# Changing a minibinder against a Gnk2-homologous domain-containing protein

The target was a Gnk2-homologous domain-containing protein from Mesangiospermae.

Target sequence: MASPTRQAPAPPPFLVTPIMLMLWLLLASSHTRGAMAATPNTEALSVLCNGASYGAGDPFATSLTFVLSELLSATPVRAGHDFYDISPYPAAFAYGHAACRAALSAADCAACLRSAVSQMDASCGYSVGARAVLVDCSVRYEQYAFVD

Starting binder sequence: SEEEKEKLLAKYKEKIVEIVEDYGDLENLDELEEDIKEFIENVDDDELKRRLYAHAIKIGMNLGKELFRRFEKQLEEFEKKQ

Folding the sequences together gives this model.
Amino acid sequence: MASPTRQAPAPPPFLVTPIMLMLWLLLASSHTRGAMAATPNTEALSVLCNGASYGAGDPFATSLTFVLSELLSATPVRAGHDFYDISPYPAAFAYGHAACRAALSAADCAACLRSAVSQMDASCGYSVGARAVLVDCSVRYEQYAFVD
Amino acid sequence: SEEEKEKLLAKYKEKIVEIVEDYGDLENLDELEEDIKEFIENVDDDELKRRLYAHAIKIGMNLGKELFRRFEKQLEEFEKKQ
């Protein structure tokens, strides 16, 4: 008549996890509200342009557009917010590097990089290479491979 | 077709990543460089080869200066033969 009682397994630590997750979300919301008001800092520290320019219709223009777009989309979601890219078009390769301060959220990194590209475009136009360094992020492109 | 080319390119890019990952700590750069070159040179389309060499350079730029320089040289050598 006495079957061994099958003890229920100890509750998983998940009971602590849901409470900890809720506390984390509350703390993250509070810190995010304050942090979003203060970041990203997109003040330019340096914008340098190559003195040489590419012309209308140069295949480099298409390649550069592609690289800058990939830097803006991929860099914020990578660990460390640091990414190098090369365009896939053999007629003219464009090379790029983007980096954000590692503590930024992905959204703040993306916003900073969009500002960096905008400021770089405003200052450098059709330069064959350029580098914009903002307080919280940086973007560089060249017609040749490089490592910063 | 262009659609087939892009699908094939994506598959080959994935293979290149697998080759690099198999070398882990990057201690055997000579072997890695040779394996990448061998893989790319077996591809039956010169435009695809150029795009794959560019992809290897991208991997090298994100992983380390020595690997990036080796892949850059591979692309230079390929272009010289054209």

All structures and binding effects here are computed estimates that would need confirming by experiment.

Step 1. The starting binder served as the first template and received the changes E47I and K58H, both in helix 3. Glu47 had grazed target Pro90, while Lys58 had lain against target Phe83, Asp85 and Ile86, forming a salt bridge with the aspartate. Carrying both changes, the binder was predicted to bind far worse than the template. It could not be placed reliably on the target. Histidine is shorter than lysine and mostly uncharged, so a lost salt bridge was a plausible cause, although E47I may have contributed.

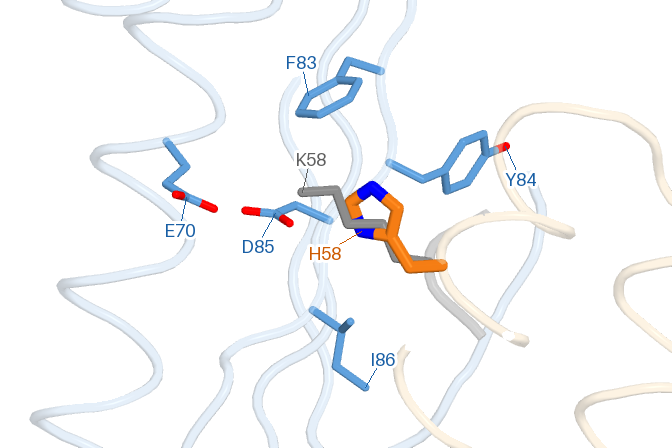
K58H is shown near target Phe83, Asp85 and Ile86, with the old side chain gray, the new one orange and the target's residues blue. Only one of the repeated predictions is pictured each time, with dashes for its possible hydrogen bonds; some don't hold up in repeat predictions, and the text doesn't count them.

Step 2. R51E and N62S were tried in the same helix. Arg51 had rested on target Pro90, and Asn62 had met target Phe83 and Tyr84, hydrogen bonding to the Tyr84 backbone. In terms of predicted binding, the pair made the binder far inferior to the template. No dependable complex emerged. Serine may have been too short to reach that backbone, and the charge reversal at position 51 could also have mattered.

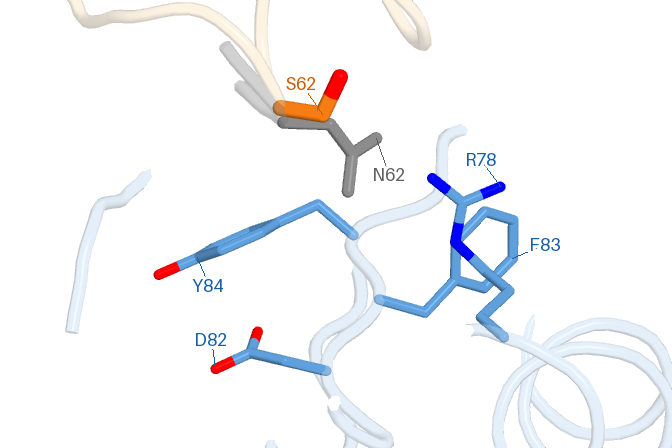
N62S is shown with target Arg78, Asp82, Phe83 and Tyr84.

Step 3. A54Q in helix 3 was paired with F68L in helix 4. Ala54 had sat against target Ile86 and Phe93, and Phe68 against the target loop residues Ala145, Phe146 and Val147. The changes hurt predicted binding severely, leaving the binder's position uncertain. Glutamine probably brought polar bulk into a close hydrophobic contact, while leucine offered the loop less surface than an aromatic ring.

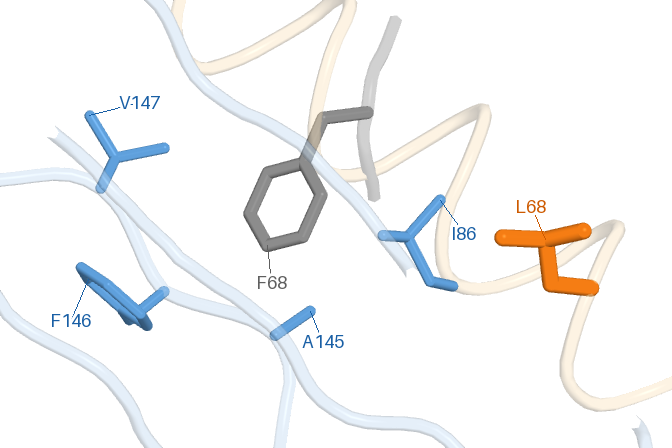
F68L is overlaid on the template's pose beside target Ile86, Ala145, Phe146 and Val147.

Step 4. I57V shortened a side chain in helix 3, and L75F enlarged one in helix 4. Ile57 had only brushed target Tyr95, and Leu75 had leaned on target Phe93. This variant was predicted to engage the target far more strongly than the template did, and it became the new template. Val57 met target Ile86, and Phe75 kept the contact with Phe93. Elsewhere, binder Glu47, Arg50 and Met61 gained contacts with target Pro90, Phe93 and Ile86, respectively, while binder Ala54 lost touch with Ile86. Pairing two aromatic rings and trimming position 57 may have let the helices settle better, but neither change could be credited alone.

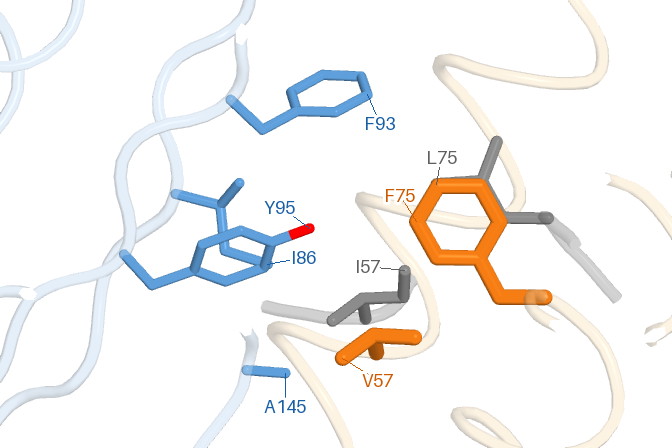
L75F and I57V are shown with target Ile86, Phe93, Tyr95 and Ala145.

Step 5. M61Y and F68I came next. Met61, in helix 3, had reached across target Tyr84, Ile86 and Tyr95 and shared the target's Ala145 to Val147 loop with binder Phe68. With these changes, the binder was expected to bind far worse than the template. Its placement was unresolved. A rigid tyrosine may not have fitted where flexible methionine had, and isoleucine may have covered the loop poorly.

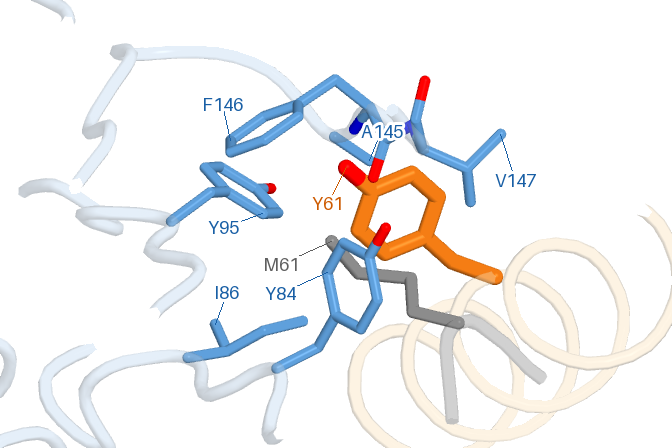
M61Y is overlaid on the template's pose among target Tyr84, Ile86, Tyr95 and Ala145 to Val147.

Step 6. E47D and R50L altered neighboring turns of helix 3. Both old residues had touched target Pro90, and Arg50 had also reached target Phe93. For binding the target, the pair was computed to leave the binder far inferior to the template. There was no trustworthy structure to inspect. The shorter aspartate might have lost its reach to Pro90, but its effect could not be separated from that of the leucine.

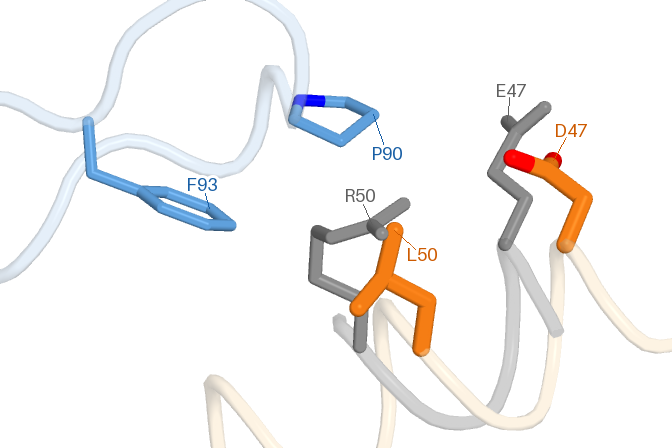
R50L and E47D are overlaid on the template's pose near target Pro90 and Phe93.

Step 7. A54Y was combined with K58N. Ala54 had touched target Phe93, and Lys58 had paired with target Asp85 between Phe83 and Ile86. The changes greatly weakened modelled binding, and no clear bound arrangement was found. Tyrosine probably needed more room than the alanine site offered, and neutral asparagine could not have replaced the salt bridge.

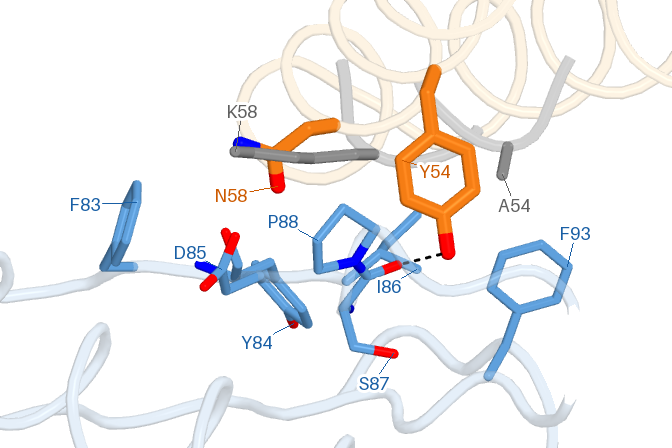
K58N and A54Y are shown with target Phe83 to Pro88 and Phe93.

Step 8. V17D in helix 1 and I36V in helix 2 changed residues that had made no lasting contact with the target. The variant was predicted to engage the target more strongly than the template did, so both changes were carried forward. Neither Asp17 nor Val36 made a steady contact either, and the interface did not explain the gain. An indirect effect on how the binder's helices sat together was possible.

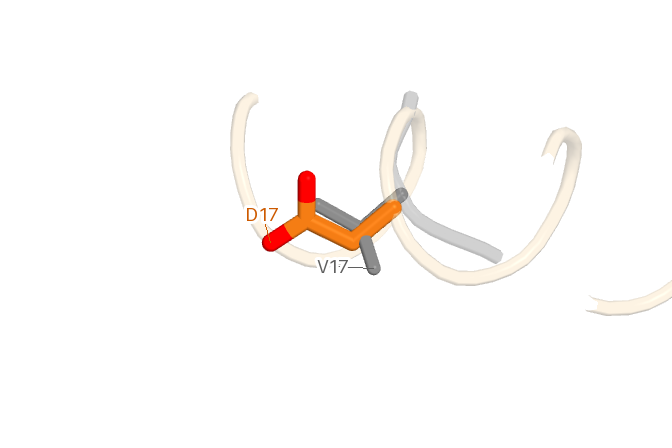
V17D is shown with no target residue close enough to be drawn.

Step 9. M61V, K65F and F68I were made together. Met61 had spanned target Tyr84, Ile86, Tyr95 and the Ala145 to Val147 loop. In binder helix 4, Lys65 had touched target Val147, and Phe68 had covered that same loop. Carrying all three, the binder was predicted to bind far worse than the template. It took up no reliable position. Valine and isoleucine, which branch close to the backbone, may have lacked the reach of the residues they replaced, while the part played by Phe65 was unclear.

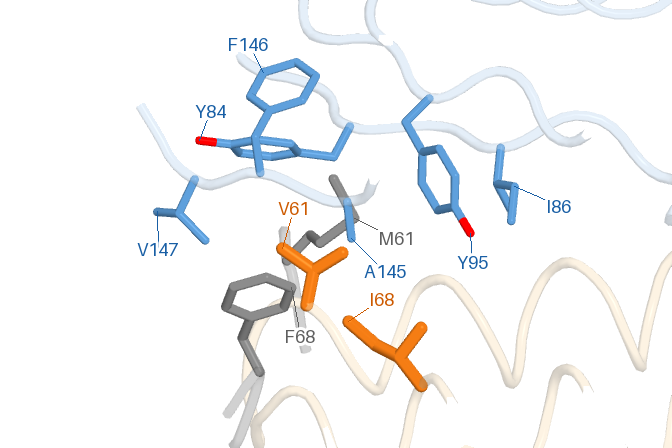
M61V and F68I are shown with target Tyr84, Ile86, Tyr95 and Ala145 to Val147.

Step 10. This step introduced A54M, K65E and F75D. Ala54 and Phe75 had both contacted target Phe93, and Lys65 had lain beside target Val147. In terms of expected binding, the trio made the binder far inferior to the template. The new contacts could not be established. A charged aspartate is a poor partner for a phenyl ring, which suggested one cause, though added bulk at 54 and reversed charge at 65 were also candidates.

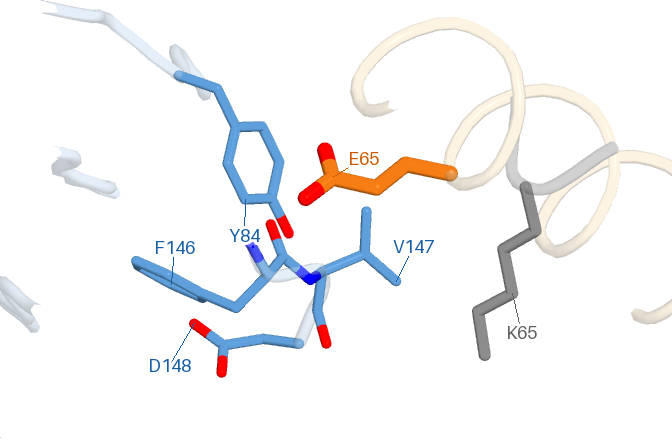
K65E is overlaid on the template's pose near target Tyr84, Phe146, Val147 and Asp148.

Step 11. R51L and K58I replaced two positive side chains with hydrophobic ones. In this template, Arg51 had touched target Pro90 and hydrogen bonded to the backbone of target Pro88, while Lys58 had met target Phe83, Asp85 and Ile86. The changes were computed to hurt binding badly, and the complex was poorly defined. Neither new side chain could supply a hydrogen bond or salt bridge, so the loss of these polar links was a likely reason.

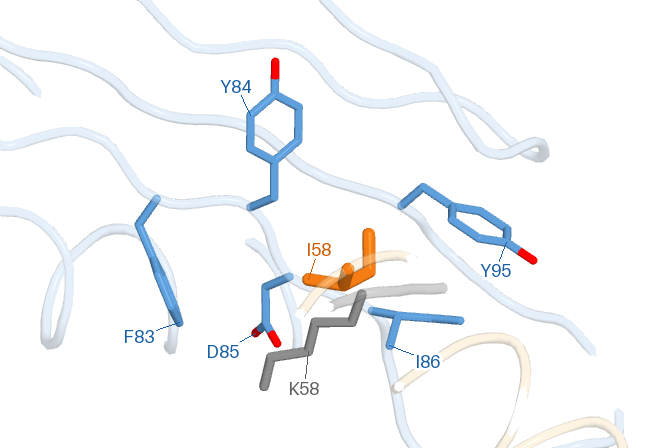
K58I is shown with target Phe83, Tyr84, Asp85, Ile86 and Tyr95.

Step 12. V20I was made in helix 1, and V57I restored the starting residue in helix 3. Val20 had had no regular partner on the target, whereas Val57 had rested against target Ile86. The variant was predicted to engage the target far less strongly than the template did. Ile20 made no stable contact and Ile57 still met Ile86, but binder Met61 lost target Tyr95. The extra carbon at 57 may have nudged the nearby packing, in keeping with step 4, although an indirect effect of V20I remained possible.

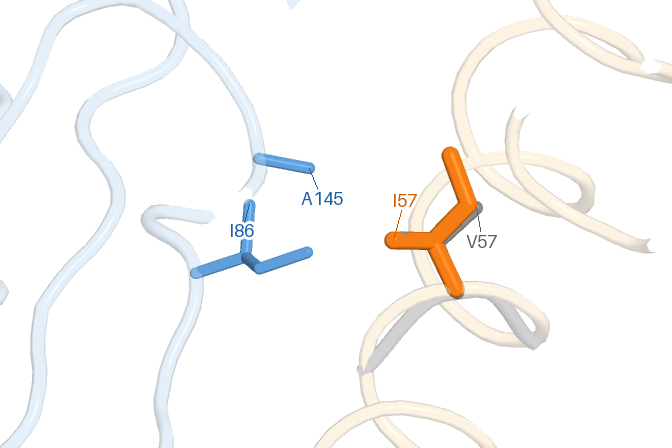
V57I is shown beside target Ile86 and Ala145.

Step 13. A54S was paired with M61Y. Ala54 had faced target Phe93, and Met61 had stretched from target Tyr84, Ile86 and Tyr95 to the Ala145 to Val147 loop. Bearing this pair, the binder was expected to bind far worse than the template. No convincing placement resulted. As in step 5, tyrosine may have been too bulky at 61, and serine's hydroxyl may also have been ill suited to a nonpolar contact.

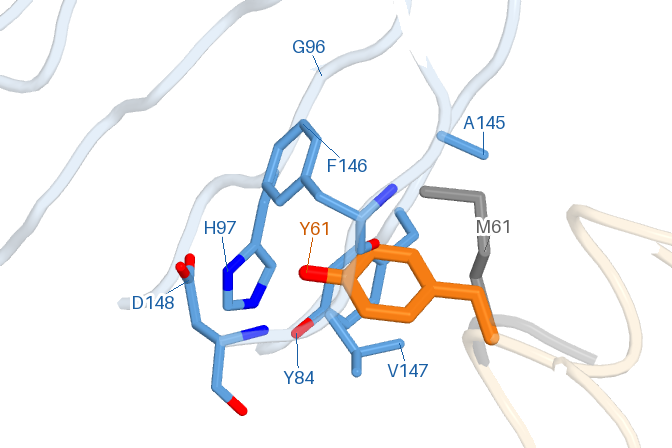
M61Y is overlaid on the template's pose near target Tyr84, Gly96, His97 and Ala145 to Asp148.

Step 14. M61V and F68D altered two residues that had shared target Ala145, Phe146 and Val147, with Met61 also reaching target Tyr84, Ile86 and Tyr95. In modelled binding, the resulting binder was far inferior to the template. Its position on the target stayed undetermined. Valine probably left a gap, and aspartate would have pressed a charge against hydrophobic side chains.

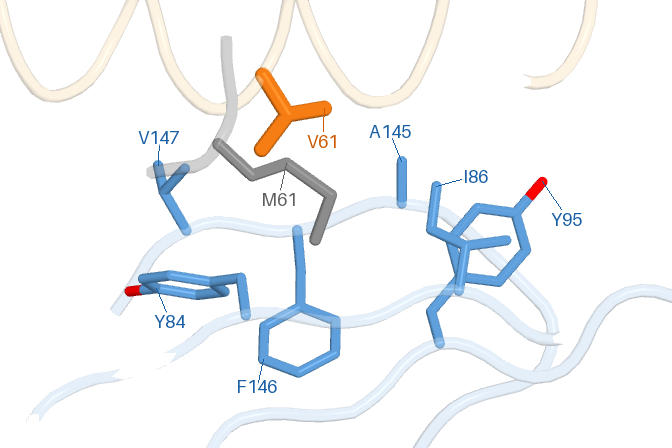
M61V is overlaid on the template's pose among target Tyr84, Ile86, Tyr95 and Ala145 to Val147.

Step 15. R50L and F75M changed two binder residues that had both lain against target Phe93. The changes sharply reduced predicted binding, and no bound structure could be trusted. Methionine is hydrophobic but has no flat ring, so the loss of aromatic packing at 75 was a reasonable suspect. This step alone could not separate that from the effect of R50L.

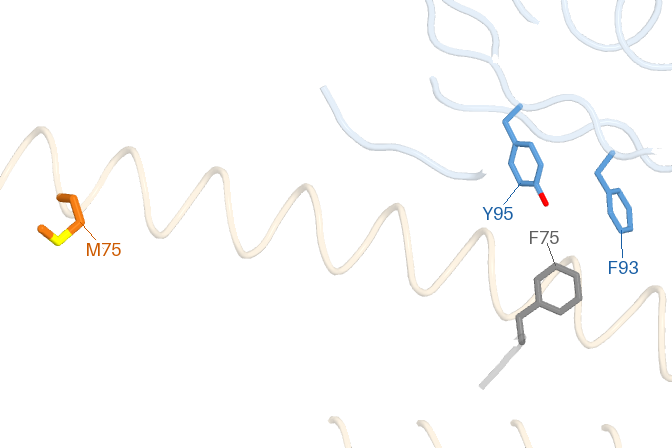
F75M is overlaid on the template's pose beside target Phe93 and Tyr95.

Step 16. R50L, M61L and E72K were combined. Arg50 had touched target Phe93, Met61 had spanned target Tyr84, Ile86, Tyr95 and the Ala145 to Val147 loop, and Glu72 in helix 4 had skimmed target Ala145. The variant was predicted to engage the target more strongly than the template did, and it took over as template. Leu50 kept Phe93, Lys72 still only skimmed Ala145, and Leu61 held just Tyr84 and Ile86. Binder Lys65 and Phe68 lost target Val147 and Phe146, respectively. The contacts thus offered no obvious explanation, though the less flexible leucine might have fitted the target's strand better than methionine. R50L was evidently tolerable here, which pointed toward its companion changes in steps 6 and 15.

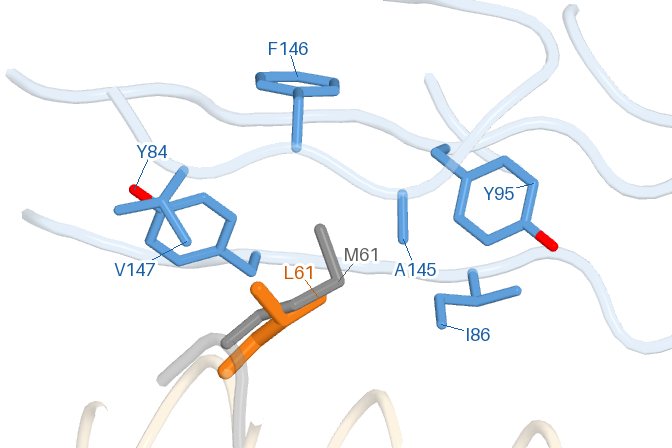
M61L is shown with target Tyr84, Ile86, Tyr95 and Ala145 to Val147.

Step 17. A54L and F75W enlarged two side chains that had contacted target Phe93. Carrying them, the binder was computed to bind far worse than the template. Leu54 reached target Ile86 as well as Phe93, but Trp75 made only glancing contact with target Phe93 and Tyr95. The combined bulk probably disturbed the close fit between the rings, and the added contact at 54 did not compensate.

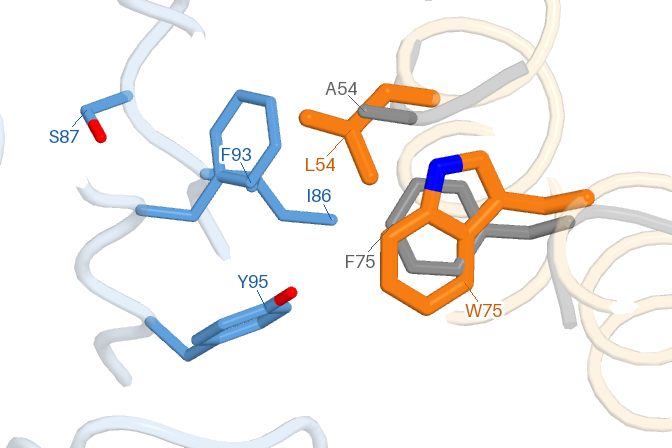
A54L and F75W are shown with target Ile86, Ser87, Phe93 and Tyr95.

Step 18. R51M, A54P and L61M all fell in helix 3. Arg51 had bonded to the target's Pro88 backbone and touched Pro90, Ala54 had met target Phe93, and Leu61 had met target Tyr84 and Ile86. In terms of predicted binding, these changes made the binder inferior to the template. Met51 kept Pro90 without the hydrogen bond, Pro54 added Ile86, and Met61 regained target Tyr95 and the Ala145 to Val147 loop, where binder Lys65 and Phe68 also recovered their contacts. Binder Leu50 shifted from Phe93 to Pro90, which binder Glu47 lost. The missing hydrogen bond, or strain from proline within a helix, may have outweighed the broader contact.

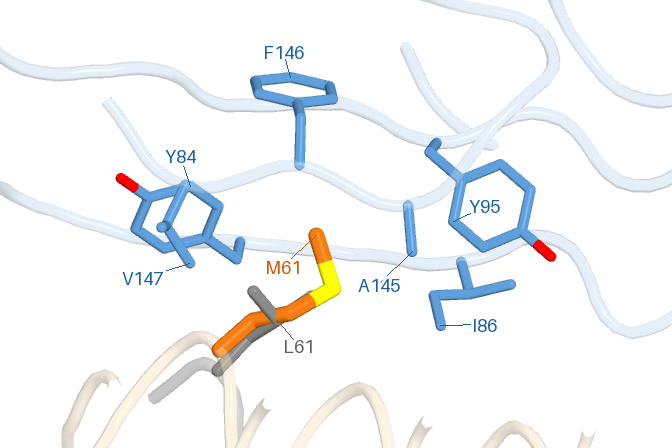
L61M is shown with target Tyr84, Ile86, Tyr95 and Ala145 to Val147.

Step 19. A54L was tried with K58I. Ala54 had touched target Phe93, and Lys58 had lain along target Ile86 while forming its salt bridge with Asp85. The changes were predicted to hurt binding greatly, and the binder could not be positioned with any certainty. Crowding at 54 and the removal of Asp85's charged partner were both plausible causes.

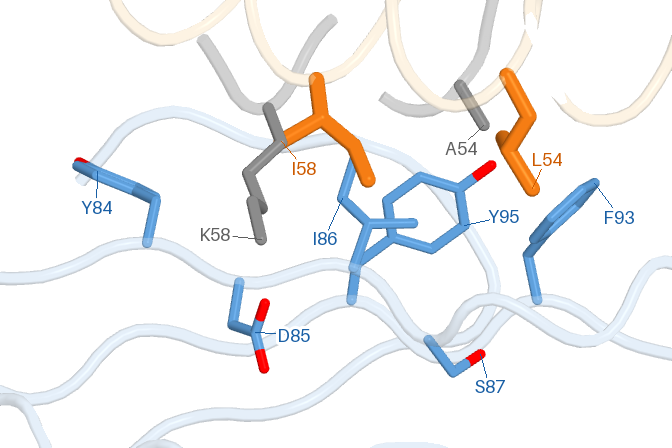
K58I and A54L are overlaid on the template's pose near target Asp85, Ile86 and Phe93.

The best design of the series was the variant from step 16, which carried V17D, I36V, R50L, I57V, M61L, E72K and L75F. It had a confidently modelled interface and was predicted to bind far better than the starting binder.

Final binder sequence: SEEEKEKLLAKYKEKIDEIVEDYGDLENLDELEEDVKEFIENVDDDELKLRLYAHAVKIGLNLGKELFRRFKKQFEEFEKKQ

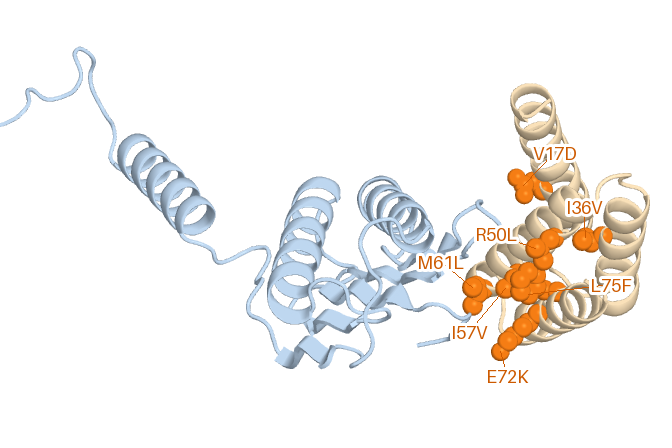
The whole final complex is shown with the target pale blue, the binder pale orange and the side chains that differ from the start as orange spheres.

The predictions favored a binder whose helices 3 and 4 presented closely sized hydrophobic side chains. Val57 and Leu61 suited the target strand around Ile86, with Leu61 also covering Tyr84. Target Phe93 was best met by a small Ala54 and an aromatic Phe75, with leucine or arginine at binder position 50, while binder Phe68 covered target Ala145 and Val147. Around this core, the predictions favored keeping the polar links from binder Lys58 to target Asp85, from Asn62 to the target's Tyr84 backbone and from Arg51 to its Pro88 backbone, along with Glu47 against target Pro90.

They disfavored variants that removed those links, enlarged Ala54 or Val57, put tyrosine or valine at 61, or replaced Phe68 or Phe75. Because every step combined changes, these preferences remained inferences for any single position. Overall, predicted binding seemed to depend more on how well each side chain fitted than on how much of the target it touched.